# Mutating a minibinder against an Autolykiviridae TMhelix containing protein

The target is a TMhelix containing protein from Autolykiviridae, or possibly one domain of it.

Target sequence: MNLNPLFIIVPILGLYIMSRNSPSLHPSRGYRNNNPLNIRVSNSTWKGEVPANLNTDGSFEQFYDRANGYRAAAKLILNYNKLYNIFTVERIIARWAPAKGQAPDGQYYTNHTQNYIDYVVKNTSLDANSLINGSNVGELVWAMARFENLPPHTDSLEYVNESVSEFKDIDY

The site centres on a target helix bearing lysine, asparagine, leucine and tyrosine side chains, and extends to nearby loops and the C-terminus. The binder has 74 residues and meets the site with an N-terminal loop and its first two helices.

Starting binder sequence: MAYFDKEFSLAGVSLSEEEWEAAVEANRVENLSQKTVHLMKNGGPISEILKILSKAKPENEEKVAARIKELLAQ

Backbone model:
């Protein structure tokens, strides 16, 4: 969320009501950063990233184009497999978006993660226990980006698959 | 390949490409064993299990088999 405004409603909105003519037309923070998976700034450097001294967000990476934002996410997800033995949809999402207990309500934490997993399963051909590798990481990244940036961004699955296509034959 | 772009670092530690490959290889037995056990416990097709196992280097095949047995006993 982000705006709040919007959804505020949130939660409640949960329902999403959004009931009232919300200004959901404004691009999300991830979309404005060309970083639809909301990768945080770290000591890692990514292909196509905006240098730290030019980054106007400060907390999240910025990329010069969105394809490199998707690419970075796919690369990071595939590295979870290689180095941490995290290779299923549910475990990847739990690592990607653990409850950030900084919110005053830790309850969003658990619900957010499961809601995220449920969203991905509902909107893709993947199941919570599906193994992720180069052949299907694009579909996962695509669905995750839709959840991270409500209302959903307009990038097609084809665009995301092209953005991560260099990894398509990775079968670790 | 793209996995080892110069812009990537592991856990806040900058690794050379060679060090990165060594870390991945050192984890390989555990990785293959966990994937195999996952597929076994979740009804994965035998063909996928065999594909995973075929990726083990010959010198690691006994280690993978032993680790799978340990994981199934847990």
């Amino acid at each position: 969320m982000n705006l709040n405004p919007l959804f505020i409603i949130v939660p409640i909105l949960g329902l999403y009501i959004m009931s009232r003519n919300s200004p959901s037309l404004h691009p999300s923070r991830g979309y404005r950063n060309n970083n639809p998976l909301n990768i945080r700034v770290s000591n890692s450097t990514w292909k196509g990233e905006v240098p730290a001294n030019l980054n106007t967000d400060g907390s999240f990476e910025q990329f010069y184009d969105r394809a490199n934002g998707y690419r970075a996410a796919a690369k990071l997800i595939l590295n979870y497999n290689k180095l941490y033995n995290i290779f299923t949809v549910e475990r990847i999402i739990a690592r990607w978006a653990p409850a950030k207990g900084q919110a005053p309500d830790g309850q969003y934490y658990t619900n957010h993660t499961q809601n995220y997993i449920d969203y991905v399963v509902k909107n893709t051909s993947l199941d919570a226990n599906s193994l992720i590798n180069g052949s299907n990481v694009g579909e996962l990244v695509w669905a995750m980006a839709r959840f991270e940036n409500l209302p959903p961004h307009t990038d097609s699955l084809e665009y995301v698959n092209e953005s991560v296509s260099e990894f398509k034959d990775i079968d670790y | 390949m793209a996995y080892f772009d110069k812009e990537f670092s592991l856990a806040g530690v900058s690794l050379s490409e060679e060090e990165w490959e060594a870390a991945v290889e050192a984890n390989r037995v555990e990785n293959l064993s966990q994937k195999t056990v996952h597929l076994m416990k979740n009804g994965g097709p035998i063909s996928e299990i065999l594909k995973i196992l075929s990726k083990a280097k010959p010198e690691n095949e006994e280690k993978v088999a032993a680790r799978i047995k340990e994981l199934l006993a847990q």

All structures and binding effects here, however plausible, are computed rather than measured. Each mutant is built on and compared with the reference, the best design so far, which is initially the starting binder.

## Mutant 1: F8->D

Binder F8, in the N-terminal loop, has no consistent contact with the target. With aspartate in its place, predicted affinity is about the same. The binder shifts and D8 rests against target W46, to no evident benefit. The reference stays.

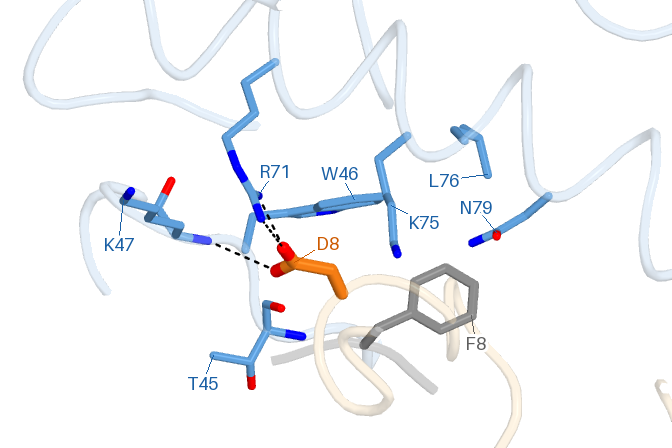
F8->D, with the old side chain in gray, the new one in orange, and target residues including W46, K47 and R71 in blue. Dashes in these pictures mark polar contacts in a single prediction; a bond that most other predictions lack is treated as absent in the text.

## Mutant 2: E7->W + N31->S

Binder E7, in the loop, has no regular partner, while N31 in helix 1 hydrogen-bonds to target N81 and N85 and lies against target Y172. Predicted affinity falls sharply, and the pair is dropped. No reliable binding arrangement emerges. Serine may be too short to reproduce the amide's hydrogen bonds, though the bulky tryptophan could also contribute.

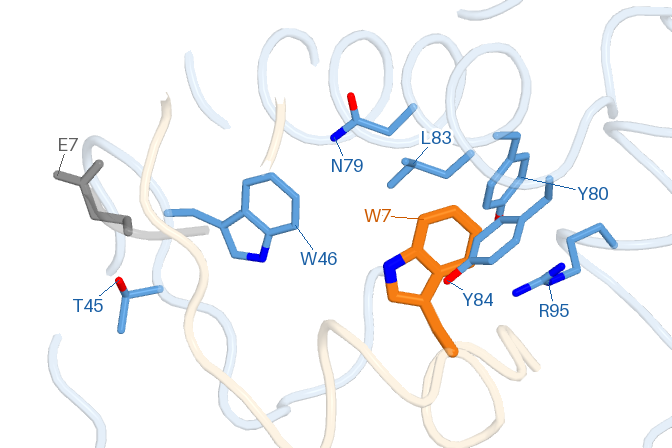
E7->W laid onto the reference pose, with target residues including W46, Y80 and Y84.

## Mutant 3: R28->L

Binder R28, in helix 1, leans on the target's last residue, Y172. The leucine mutant is expected to be a much weaker binder and is set aside. Its placement on the target is uncertain. Arginine's reach and positive charge may suit the aromatic ring and nearby acidic groups better than a purely hydrophobic side chain does.

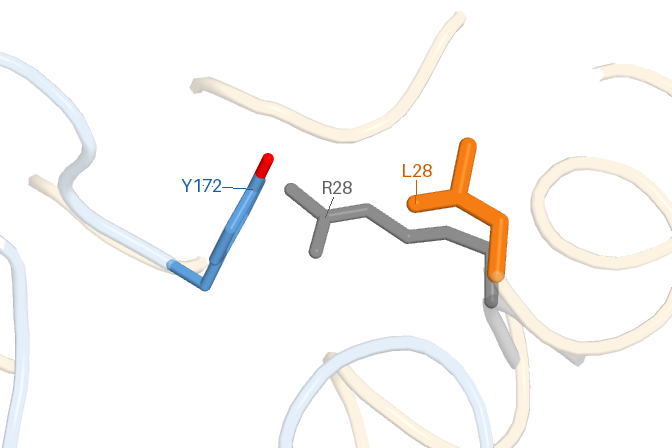
R28->L with target Y172.

## Mutant 4: Y3->R + R28->H

Binder loop residue Y3 contacts target K75, and binder R28 contacts target Y172. The pair is predicted to be very harmful and is not kept. The complex cannot be modelled with confidence. Arginine near K75 could be repelled, and histidine is shorter than R28 and mostly neutral, but the effects cannot be separated.

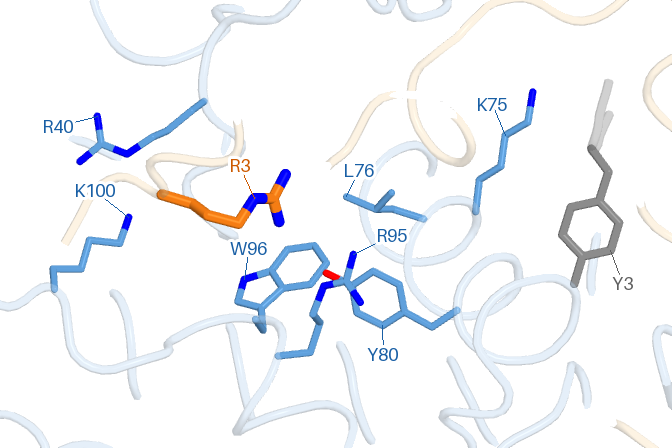
Y3->R laid onto the reference pose, with target residues including K75, R95 and W96.

## Mutant 5: R28->V

Small, branched valine replaces the binder arginine that rests on target Y172. Predicted affinity falls, so R28 stays. In the shifted pose, V28 has no lasting contact, and binder V24 and N31 also lose Y172, although binder K35 gains it. This suggests that arginine helps hold the target's tail against helix 1.

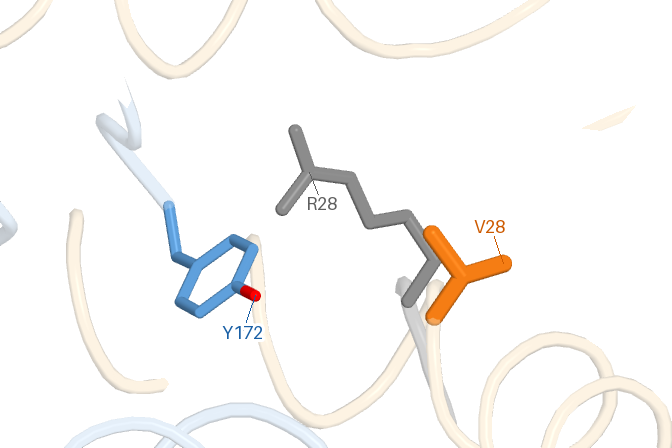
R28->V with target Y172.

## Mutant 6: A2->S

Binder A2, near the start of the loop, does not consistently reach the target. Serine is predicted to be harmless, with no clear gain, and the reference is unchanged. The pose moves, but S2 finds no stable partner either.

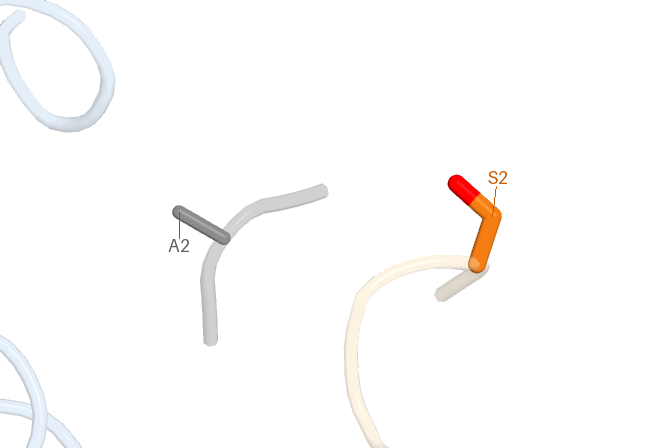
A2->S with the old binder laid onto the new pose and no target residue close enough to draw.

## Mutant 7: F4->S + R28->Q

Binder loop residue F4 has no persistent contact, whereas R28 touches target Y172. This mutant is expected to be a weaker binder and is discarded. There is no dependable pose to inspect. The result fits a preference for arginine at position 28, though losing the phenylalanine may also matter.

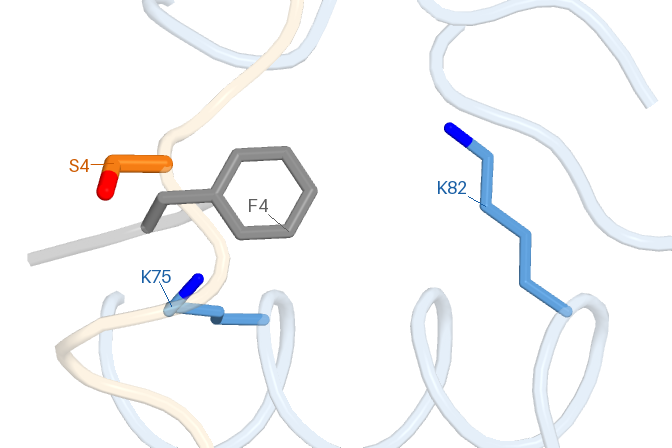
F4->S with target K75 and K82.

## Mutant 8: D5->S

Binder D5 is another loop residue without a regular target partner. Predicted affinity holds roughly level, and the mutation is not retained. The pose shifts and S5 just grazes target Y109, probably too lightly to matter.

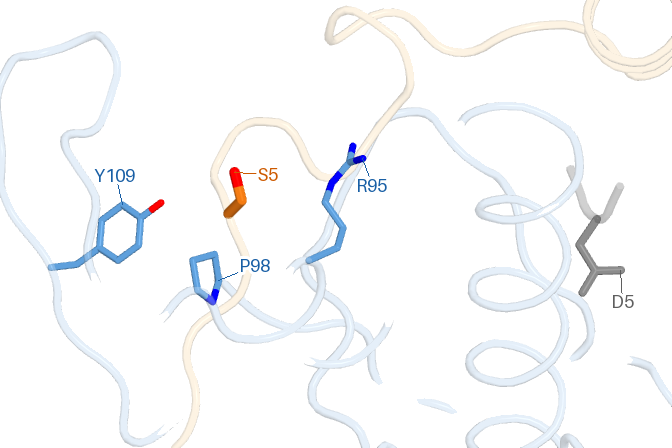
D5->S with the old binder laid onto the new pose, alongside target R95, P98 and Y109.

## Mutant 9: A11->L

Binder A11, in the loop, only brushes target Y84. With leucine, predicted affinity rises, and this mutant becomes the reference. The pose changes, yet L11 makes no sustained target contact, so its own contacts do not explain the gain.

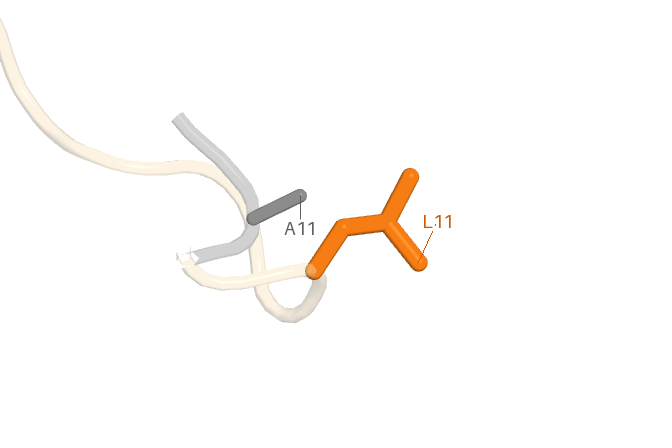
A11->L with the old binder laid onto the new pose and no target residue within drawing range.

## Mutant 10: E7->S + K35->R

In the new reference, binder E7 lies against target W46 and L76. Binder K35, in helix 1, contacts target F87 and hydrogen-bonds to target N81 and the Y172 backbone. The pair is predicted to be harmful and is dropped.

In the shifted pose, S7 only skims target S44 and T45. R35 keeps F87 and Y172 and adds a salt bridge to target D171, but loses the N81 bond. Binder K55 also loses its bond to the Y172 backbone. The losses seem to outweigh the new ion pair, though neither mutation can be blamed alone.

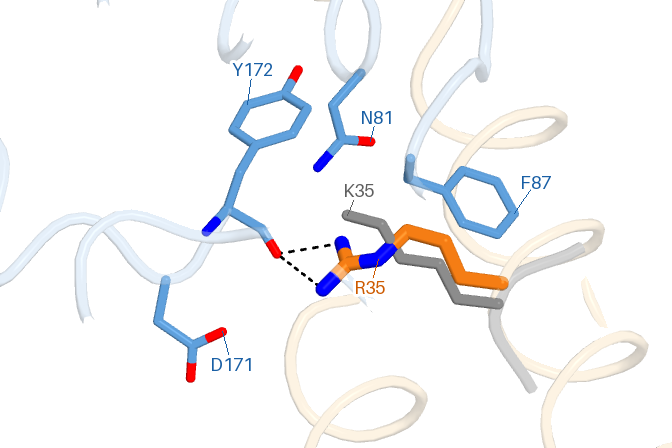
K35->R with target N81, F87, D171 and Y172.

## Mutant 11: L10->D

Binder loop residue L10 makes glancing contact with target Y84. Aspartate leaves predicted affinity essentially unchanged, and the reference stands. As the pose adjusts, D10 settles against Y84 and hydrogen-bonds to it through its own backbone. Binder K6 picks up target L37 and W96, and binder F8 meets target L76. Extra contacts evidently need not bring a predicted gain.

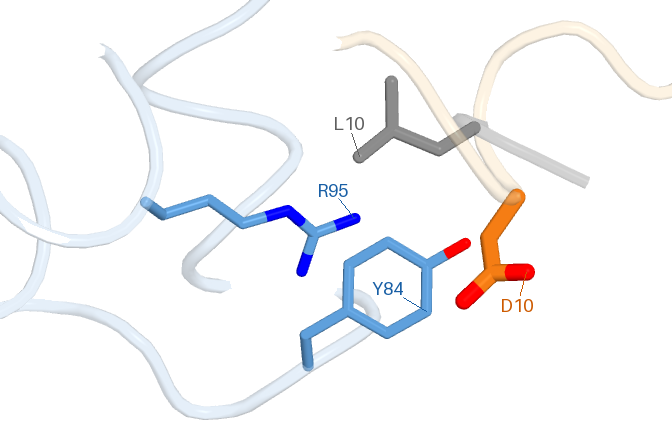
L10->D with target Y84 and R95.

## Mutant 12: A2->S

This mutation now comes on top of A11->L, where binder A2 still lacks a regular target partner. Here it is predicted to be helpful, and it joins the reference. The pose shifts but S2 forms no lasting contact, leaving the gain unexplained. The contrast with mutant 6 suggests that its effect may depend on the rest of the loop.

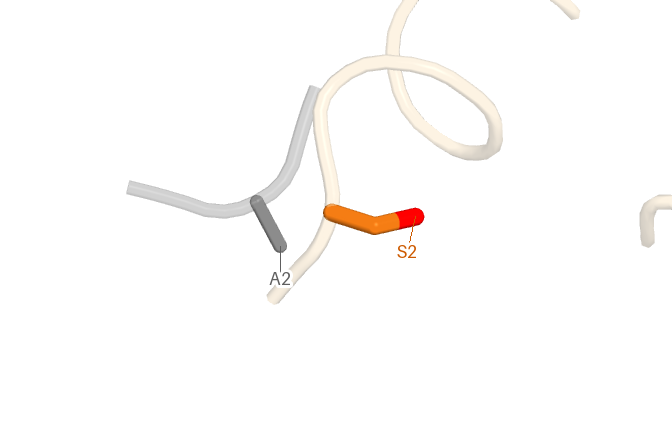
A2->S, with no target residue near enough to show.

## Mutant 13: R28->I + N31->S

Binder R28 now both rests on target Y172 and hydrogen-bonds to its backbone. Binder N31 bonds to target N81 and N85 and also touches Y172. Predicted affinity falls steeply, and neither mutation is kept. No trustworthy pose results. Shortening both side chains probably removes polar anchors on adjacent turns of helix 1.

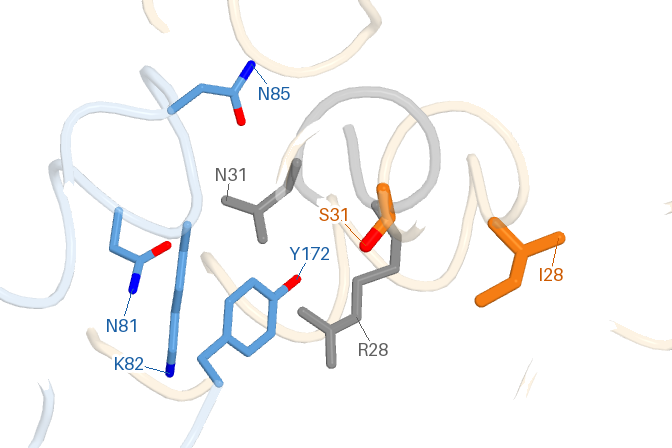
R28->I + N31->S laid onto the reference pose, with target N81, K82, N85 and Y172.

## Mutant 14: S14->N

Binder S14, late in the loop, has no stable target contact. The mutant is expected to bind about as well as the reference, which stays in place. N14 is similarly unengaged, consistent with the neutral result.

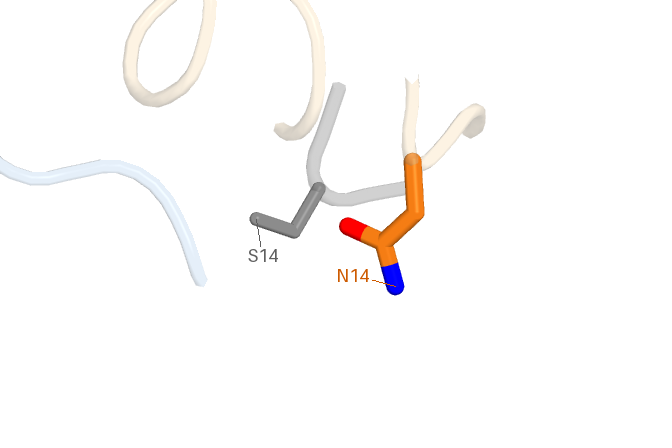
S14->N, with no target residue close enough to draw.

## Mutant 15: N31->T

Binder N31, which links target N81 and N85 by hydrogen bonds and touches target Y172, now changes alone. Threonine is predicted to be severely harmful and is rejected. The binder can no longer be placed reliably. Like serine, threonine offers a hydroxyl on a short side chain, which probably cannot replace an amide that donates and accepts hydrogen bonds farther from the helix.

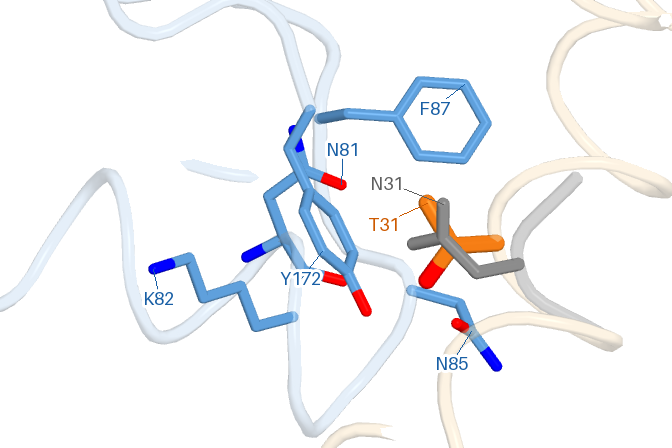
N31->T laid onto the reference pose, with target residues including N81, N85 and Y172.

## Mutant 16: V13->D + S14->N

Neither V13 nor S14 in the binder loop holds a consistent target contact. With both mutated, predicted affinity rises greatly, and this mutant becomes the reference.

In the new pose, D13 forms a salt bridge with target R71, lies against target W46, and hydrogen-bonds to the backbone of target K47 and, through its own backbone, that of T45. N14 bonds to the backbones of target N43 and T45 and touches S44. Binder L11 gains target L76 and N79, and binder F8 gains target Y84, while binder E7 gives up target W46, R71 and K75.

D13 appears to take over from E7 as the acidic partner of R71, fastening the binder loop along a target loop. S14->N alone is neutral, which points to D13 or to cooperation between the two, but V13->D is never tested alone.

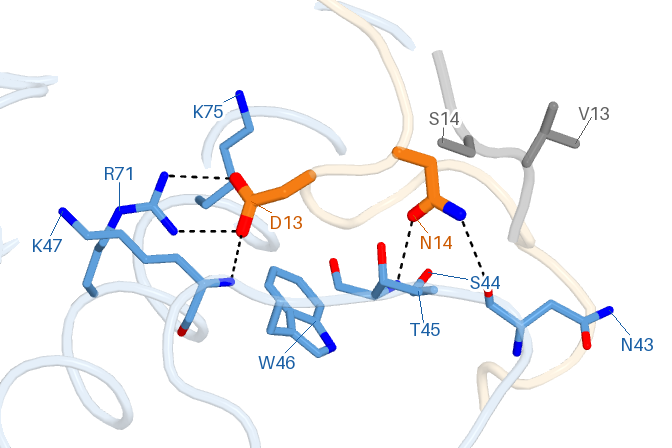
V13->D + S14->N with the old binder laid onto the new pose, alongside target N43 through K47, R71 and K75.

## The final design

The best design overall is mutant 16, carrying A2->S + A11->L + V13->D + S14->N. It is expected to be a much stronger binder than the start, and its interface is modelled with confidence.

Final binder sequence: MSYFDKEFSLLGDNLSEEEWEAAVEANRVENLSQKTVHLMKNGGPISEILKILSKAKPENEEKVAARIKELLAQ

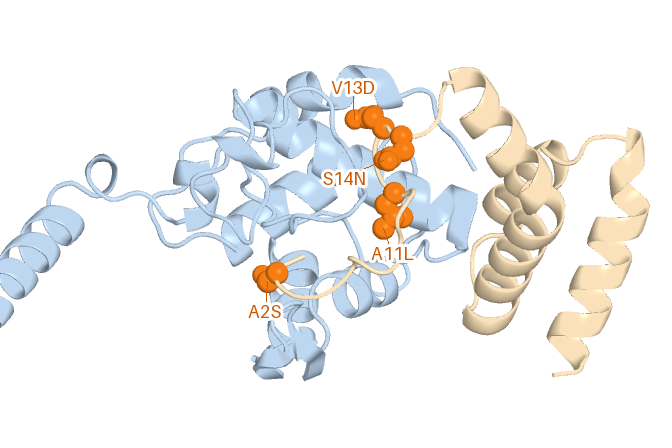
The whole final complex, with the target in pale blue, the binder in pale orange, and side chains that differ from the start as orange spheres.

## What this target wants from a binder

The predictions favor a helix 1 with amides at binder positions 27 and 31, hydrogen-bonding to target N85 and the backbone of N81 and K82. Binder K35 bonds to target N81 and, with Q34, H38 and L39, covers the patch around target F87 and L131. Binder W20 and V24 meet target K82, while helix 2 holds target Y172 and pairs binder K55 with target D171. Most of these positions are supported by modelled contacts only. Arginine is favored at binder position 28, although its final contacts do not explain why: it has left Y172 and sits near the like-charged target K82.

In the binder loop, the favored combination is an acid at 13 for target R71, an amide at 14 for the backbone of target N43 and T45, and leucine at 11, which ends up among target L76, N79, Y80 and Y84. Serine at 2 is favored alongside L11, without a direct contact.

The predictions argue against short hydroxyl side chains at binder position 31, shorter or uncharged replacements for R28, and the E7->S + K35->R pair. Placement of charge also seems to matter, since aspartate at binder position 8 or 10 brings no predicted gain.